User: The target is the Gp37 protein from Clostridium.

Target sequence: MTPTILQDSLIDDLKEQLSCFLLKNIKGEQVNLNIYSQNLPAKKGQKDTDHFPYLIVRVMDGDLEEKQDGDLDDICKIAFVIGVYDDESNYQGYKDVMNIITKMKQRLISKKFYNNQFELSYPLKWLIHDEDNYPYYFGGIETSWKMPQIILQDVEGLI

Starting minibinder: MTVRERAERELARIIEENGGRLTLSVILRVYAAYGRIIESADPEDYDDGSTAKTVIDELERRLRQ

Predicted complex (target, then binder):
């Protein structure tokens, strides 16, 4: 099972779960989050920051670890990267980032399993980016996921 | 300074400050830097949106080495 199946399942779920957020883009329009896989898409010849507001679901890395009892943990790390545009002069755009983080955190913890195969592991870490990038605000969540268990004793059944 | 040169300078700075490790904090600094680079770029210095993708991919490639 590849991490991209987990990535796609997360994106599909979060498109639905985060549809309640309507946030301003750089044109001043209230729009839903743009949810992207792995990277921001290329832009043709424009200025631009058309990507905002966005969420990127990004595969980071993986580890295969042997536990104390000899079982193998296949861990995949997924980052959730949030970008928000807010040109209000009150510098309060971080609140939208925090609201998105909070909603996602609650959803990920409560659902825990994706595609009946991938299980959320802990710790789950979040942060708000603390550099001043007005009118742009950023934050994210770092998660770890147990991939389907590898059963070493029954290799013959994999054919 | 071209968009590419600016991006490469930011890449080197971010890698050095983080000891070459990829973390959520590093990823967020990359996306914050990406927004600043695109916001400040002269449109004629941009041949399309692929420059930003290339910067992020290059940053991540270097951090994974």
């Amino acid at each position: 099972m590849t991490p991209t199946i987990l990535q796609d399942s997360l994106i599909d779920d979060l498109k639905e779960q985060l549809s309640c957020f309507l946030l301003k883009n750089i044109k001043g329009e209230q729009v839903n989050l743009n949810i992207y896989s792995q990277n921001l898409p290329a832009k043709k010849g424009q200025k631009d920051t058309d990507h905002f507001p966005y969420l990127i679901v990004r595969v980071m890395d993986g580890d295969l670890e042997e536990k104390q009892d000899g079982d193998l943990d296949d861990i995949c790390k997924i980052a959730f990267v949030i970008g928000v545009y807010d040109d209000e002069s009150n510098y309060q755009g971080y609140k939208d980032v925090m609201n998105i983080i909070t909603k996602m955190k609650q959803r990920l913890i409560s659902k825990k399993f994706y595609n009946n195969q991938f299980e959320l592991s802990y710790p789950l870490k979040w942060l708000i980016h603390d550099e001043d990038n007005y009118p742009y605000y950023f934050g994210g969540i770092e998660t770890s996921w147990k991939m389907p268990q590898i059963i070493l004793q029954d290799v013959e059944g994999l054919i | 300074m071209t968009v590419r040169e600016r991006a490469e300078r930011e890449l080197a700075r971010i890698i050095e400050e983080n000891g070459g490790r990829l973390t959520l904090s590093v990823i967020l600094r990359v996306y914050a830097a990406y927004g600043r680079i695109i916001e400040s770029a002269d449109p004629e210095d941009y041949d399309d949106g692929s420059t930003a993708k290339t910067v992020i991919d290059e940053l991540e490639r270097r951090l994974r080495q």

All structures and binding outcomes here are computed, with no experiments behind them. Is the binder mutation S40D favourable for binding?

Advisor: It is predicted to be neutral, so the starting design remains the reference. S40, on helix 2, has no stable target contact. The variant cannot be placed confidently, leaving the aspartate's role uncertain.

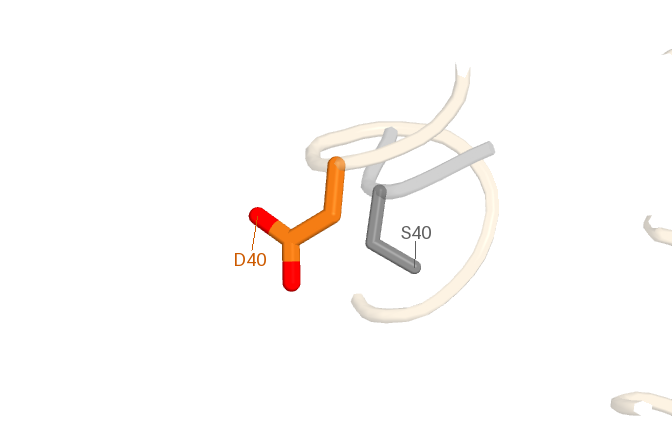
S40D, with no target residue near enough to draw; close-ups show old side chains gray, new ones orange and target residues blue. Dashes in these pictures mark polar contacts in a single prediction; only those that persist from model to model count as bonds in the text.

User: Does R29A improve binding?

Advisor: No, it is roughly neutral in the prediction and is not kept. R29, on helix 2, rests against target H129, which alanine only grazes. That contact seems dispensable.

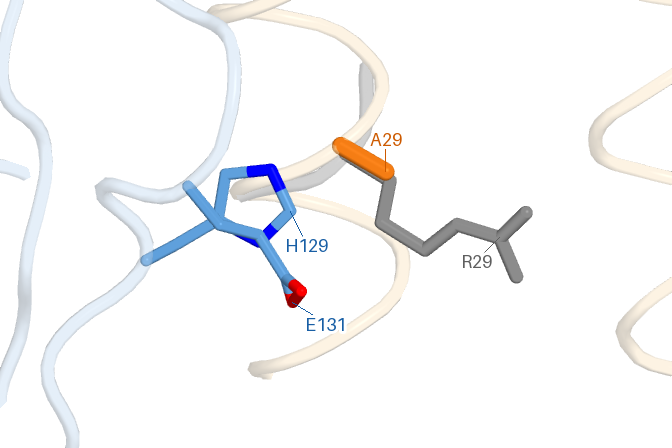
R29A beside target H129 and E131.

User: Would G35V bind better or worse than the reference?

Advisor: Better, as modelled, and it becomes the reference. G35 makes no lasting contact, whereas valine packs against target F52, Y136 and F138, probably filling a hydrophobic gap beside helix 2. The pose also shifts, moving binder Y34 from target L40 to D48.

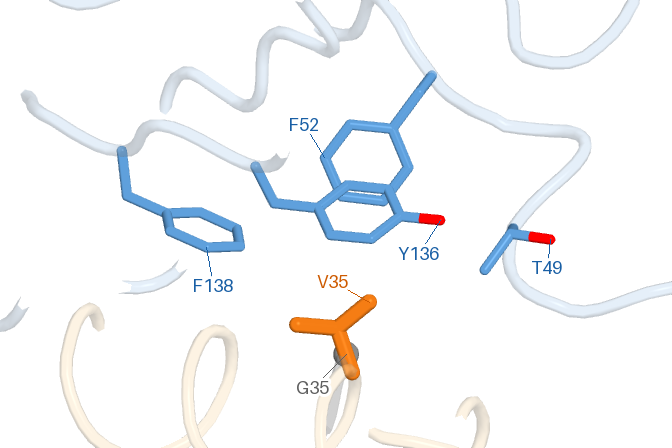
G35V with target T49, F52, Y136 and F138.

User: Is complex formation favoured or disfavoured by T51R?

Advisor: Neither, by prediction, so T51 stays. Both side chains at this loop position lie against target A42, and the added charge finds no partner.

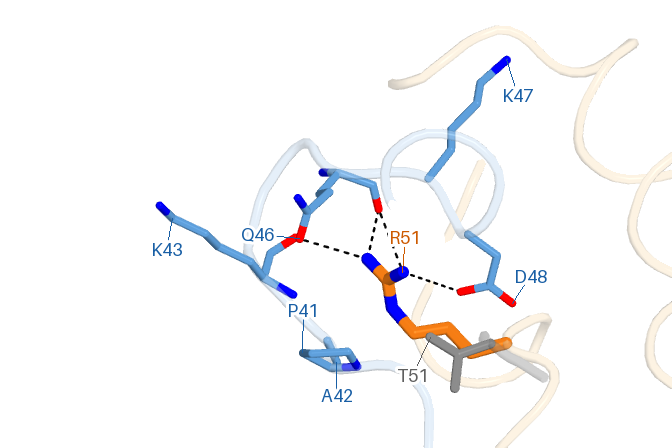
T51R near target P41, A42, K43, K47 and D48.

User: Is S25A/Y46F/K53F a favourable change?

Advisor: Yes, it is predicted to be favourable, and all three carry forward. Binder position 25 skims target L127 before and after. In the loop, F46 packs against target K47, where tyrosine brushed D48. On helix 3, K53 leaned on target N39, while phenylalanine lightly touches N39 and L40. Each mutation removes a polar group, which may ease burial, but none can be credited individually.

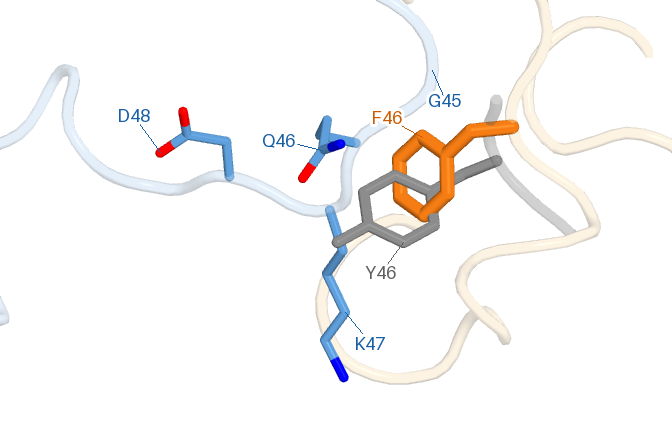
Y46F beside target G45, Q46, K47 and D48.

User: Does R29A/Y31I improve binding?

Advisor: Yes, predicted binding improves, making this the reference. A29 again retains little contact with target H129. On helix 2, Y31 contacted target L40, I56, V81 and F138; isoleucine keeps only F138, while binder I27 gains target V81. Since R29A was neutral earlier, the smaller residue at 31 may be what helps, though it is not tested alone.

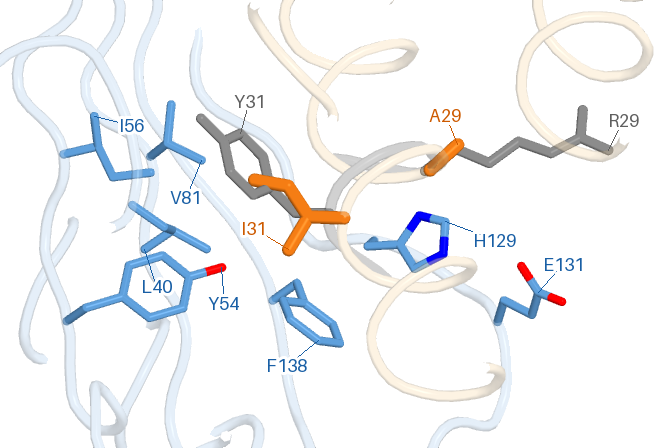
R29A/Y31I with target L40, I56, V81, H129 and F138.

User: Would S50V bind better or worse?

Advisor: Better, according to the prediction, and it is kept. In this loop, serine has no consistent contact and valine only brushes target D48. Elsewhere, binder Y34, V35 and R36 gain packing against target D48, T49 and N133 respectively, while binder L22, I38 and E39 lose contacts. The benefit may be indirect, as valine's own contact explains little.

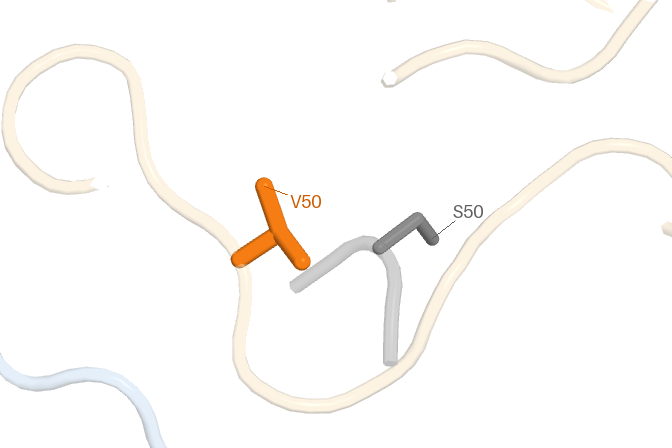
S50V, with the old binder laid onto the new pose and no target residue near enough to draw.

User: Is complex formation favoured or disfavoured by L24Q/I31R?

Advisor: Strongly disfavoured in the prediction, so the reference stands. Binder L24 packed against target L127, G140, I141 and E142, and binder I31 against target F138. The variant has no reliable pose. Polar and charged groups probably suit these largely nonpolar sites poorly, but either mutation could be responsible.

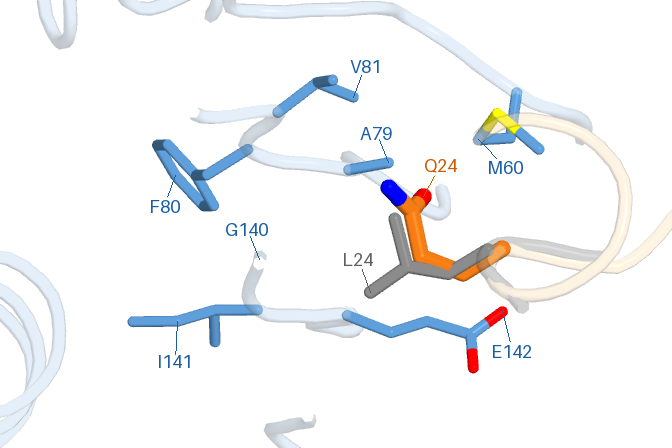
L24Q laid onto the earlier pose, near target V81, G140, I141 and E142.

User: Is L28I favourable?

Advisor: It is predicted to be neither favourable nor harmful, so L28 stays. Both residues, on helix 2, pack against target L127, H129 and G139. Isoleucine also reaches F138, without evident benefit.

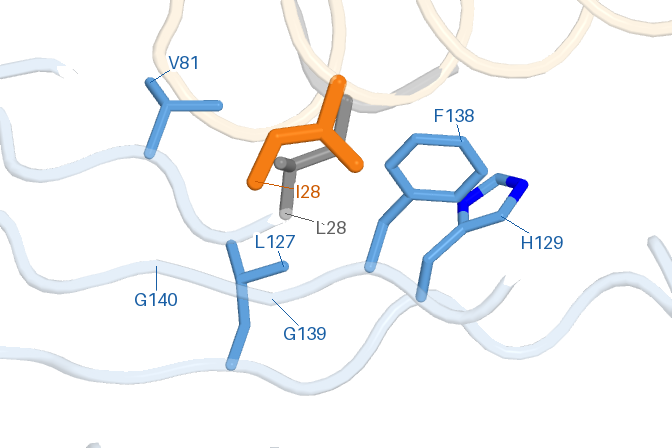
L28I among target L127, H129, F138 and G139.

User: Does I27T improve binding?

Advisor: No, predicted binding is about level, and I27 stays. Isoleucine on helix 2 packs against target M60, which threonine hardly reaches. This position apparently tolerates a smaller, more polar residue.

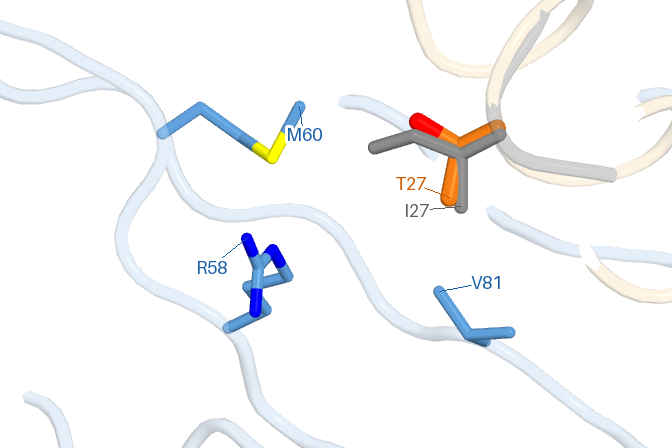
I27T near target R58, M60 and V81.

User: Would L22Y/A32N/E60Q bind better or worse?

Advisor: Better, as computed, and it becomes the reference. In the loop before helix 2, Y22 packs against target M60, which leucine only grazed. N32 keeps alanine's backbone hydrogen bond to target N133 and its packing on F138, adding another hydrogen bond to N133 and packing against H129 and N133. On helix 3, Q60 trades glutamate's faint contact with target R58 for a hydrogen bond to the target's M60 backbone.

Binder L24 also gains a backbone hydrogen bond to target E142. Binder R36 switches its hydrogen bond from target N133 to the D132 backbone, and binder V35 loses target T49 and F52. This variant alone cannot apportion the gain.

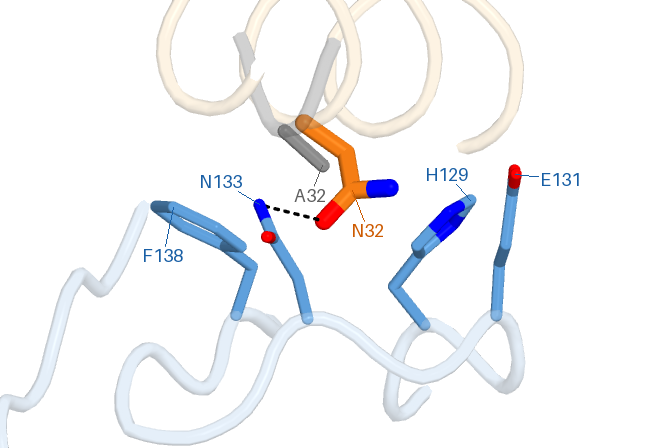
A32N with target H129, E131, N133 and F138.

User: Is complex formation favoured or disfavoured by L28I/E39D/F53Y?

Advisor: Strongly disfavoured, by prediction, and the variant is dropped. I28 again adds target F138, and D39 preserves glutamate's hydrogen bond and packing with target Y136. Binder F53, by now nestled against target N39, L40, I56 and R58, loses them all as tyrosine, which contacts A42 instead. Binder T51 also loses target L40. The hydroxyl may be hard to bury there, though F53Y is not isolated.

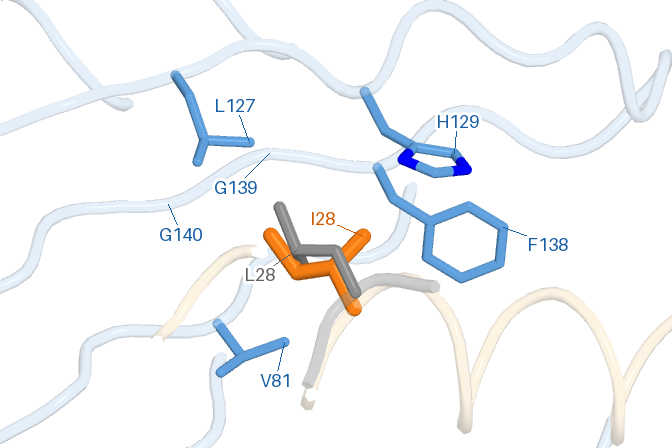
L28I beside target V81, L127, H129 and F138.

User: Is the reversion Y22L favourable?

Advisor: No, it is predicted to be unfavourable, so Y22 stays. Leucine scarcely reaches target M60, and binder L24 loses its backbone hydrogen bond to target E142. Binder V35 regains target T49 and F52, but that does not compensate. This isolates a contribution from tyrosine, plausibly its ring packing on the methionine.

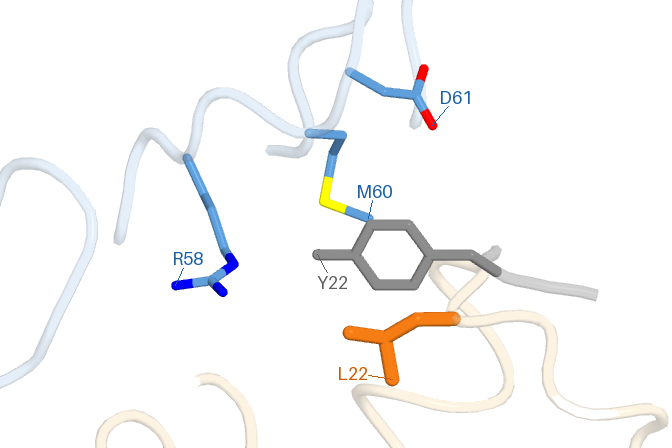
Y22L near target R58, M60 and D61.

User: Does R36K/Q60H improve binding?

Advisor: No, predicted binding is much worse, and neither is kept. Lysine retains arginine's salt bridge to target E131 and packing on N133, but loses the packing on E131 and the hydrogen bond to the D132 backbone. H60 loses glutamine's bond to the target's M60 backbone, and binder I27 also loses that methionine. Either missing hydrogen bond could matter.

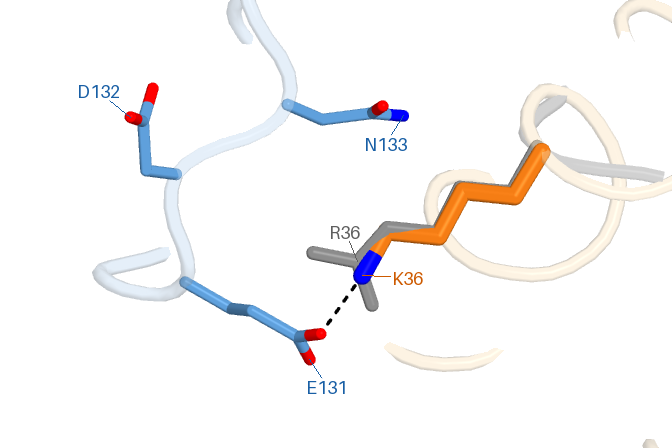
R36K with target E131, D132 and N133.

User: Would L28G/A29F/D57N bind better or worse?

Advisor: Far worse in the prediction, with no dependable pose, so the reference holds. Glycine removes the side chain that packed against target L127, H129 and G139, and may destabilise helix 2. Phenylalanine adds bulk where alanine skimmed target H129. On helix 3, asparagine lacks the charge behind D57's salt bridge to target R58. These effects cannot be separated.

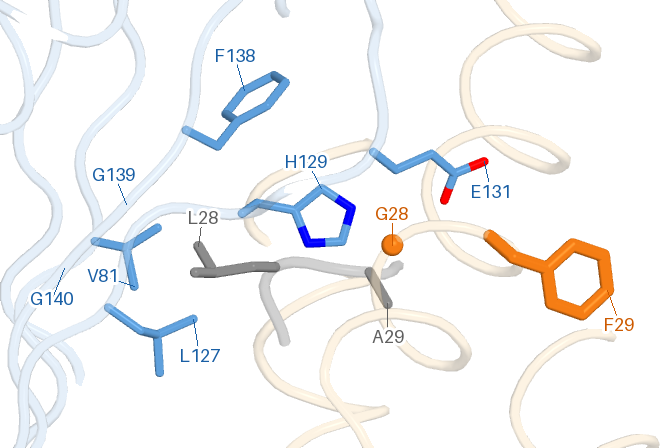
L28G/A29F laid onto the earlier pose, near target L127, H129, F138 and G139.

User: Is complex formation favoured or disfavoured by I38L/E39S/T51Q?

Advisor: Strongly disfavoured, as modelled, so it is set aside. L38 loses isoleucine's packing on target D48. S39 gives up glutamate's hydrogen bond and packing with target Y136, perhaps being too short. Q51 only grazes target A42, where threonine packed against L40 and A42. Binder Y34 also loses target D48, and the binder's own D48 loses target K44. The damage may be shared among the mutations.

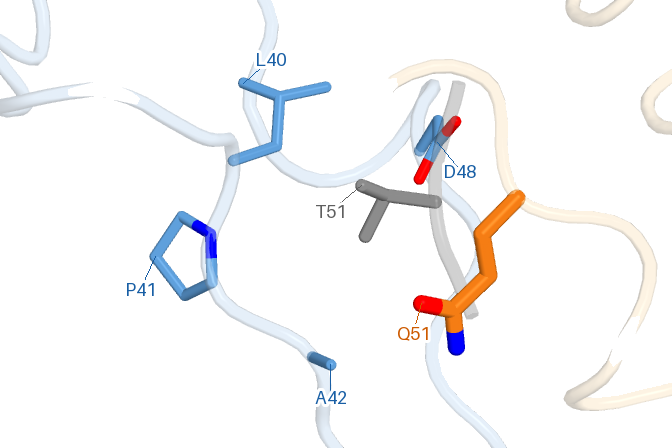
T51Q near target L40, P41, A42 and D48.

User: Which design is best overall?

Advisor: The reference established by L22Y/A32N/E60Q. It is predicted to bind far better than the start, with a confidently modelled interface.

Final sequence: MTVRERAERELARIIEENGGRYTLAVILAVINAYVRIIESADPEDFDDGVTAFTVIDELQRRLRQ

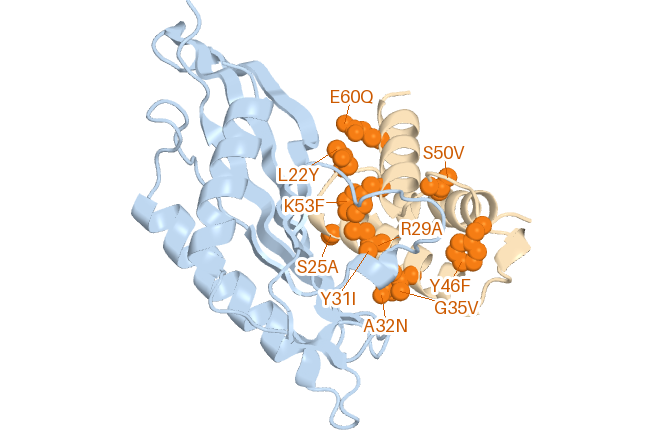
The final complex, with the target pale blue, the binder pale orange and side chains that differ from the start as orange spheres.

User: What does this target want from a binder?

Advisor: The predictions favour nonpolar side chains along helix 2, at binder L24, L28, I31 and V35, covering the target's strands around L127 and Y136 to E142. They also favour tyrosine at binder 22 against target M60, and valine at binder 50. Binder F53 packs against target L40 and I56.

Around this packing, the favoured polar pairings are binder N32 with target N133, R36 with E131 and D132, E39 with Y136, D57 with R58, and Q60 with the M60 backbone. These rest on combined mutations, so their individual value is uncertain.

Binder positions 27 and 29 tolerate smaller residues. The predictions argue against glycine at 35 or leucine at 22 and, less conclusively, against polar residues at 24 and 31, glycine at 28, tyrosine at 53, or replacements that break the hydrogen bonds at 36, 39 and 60.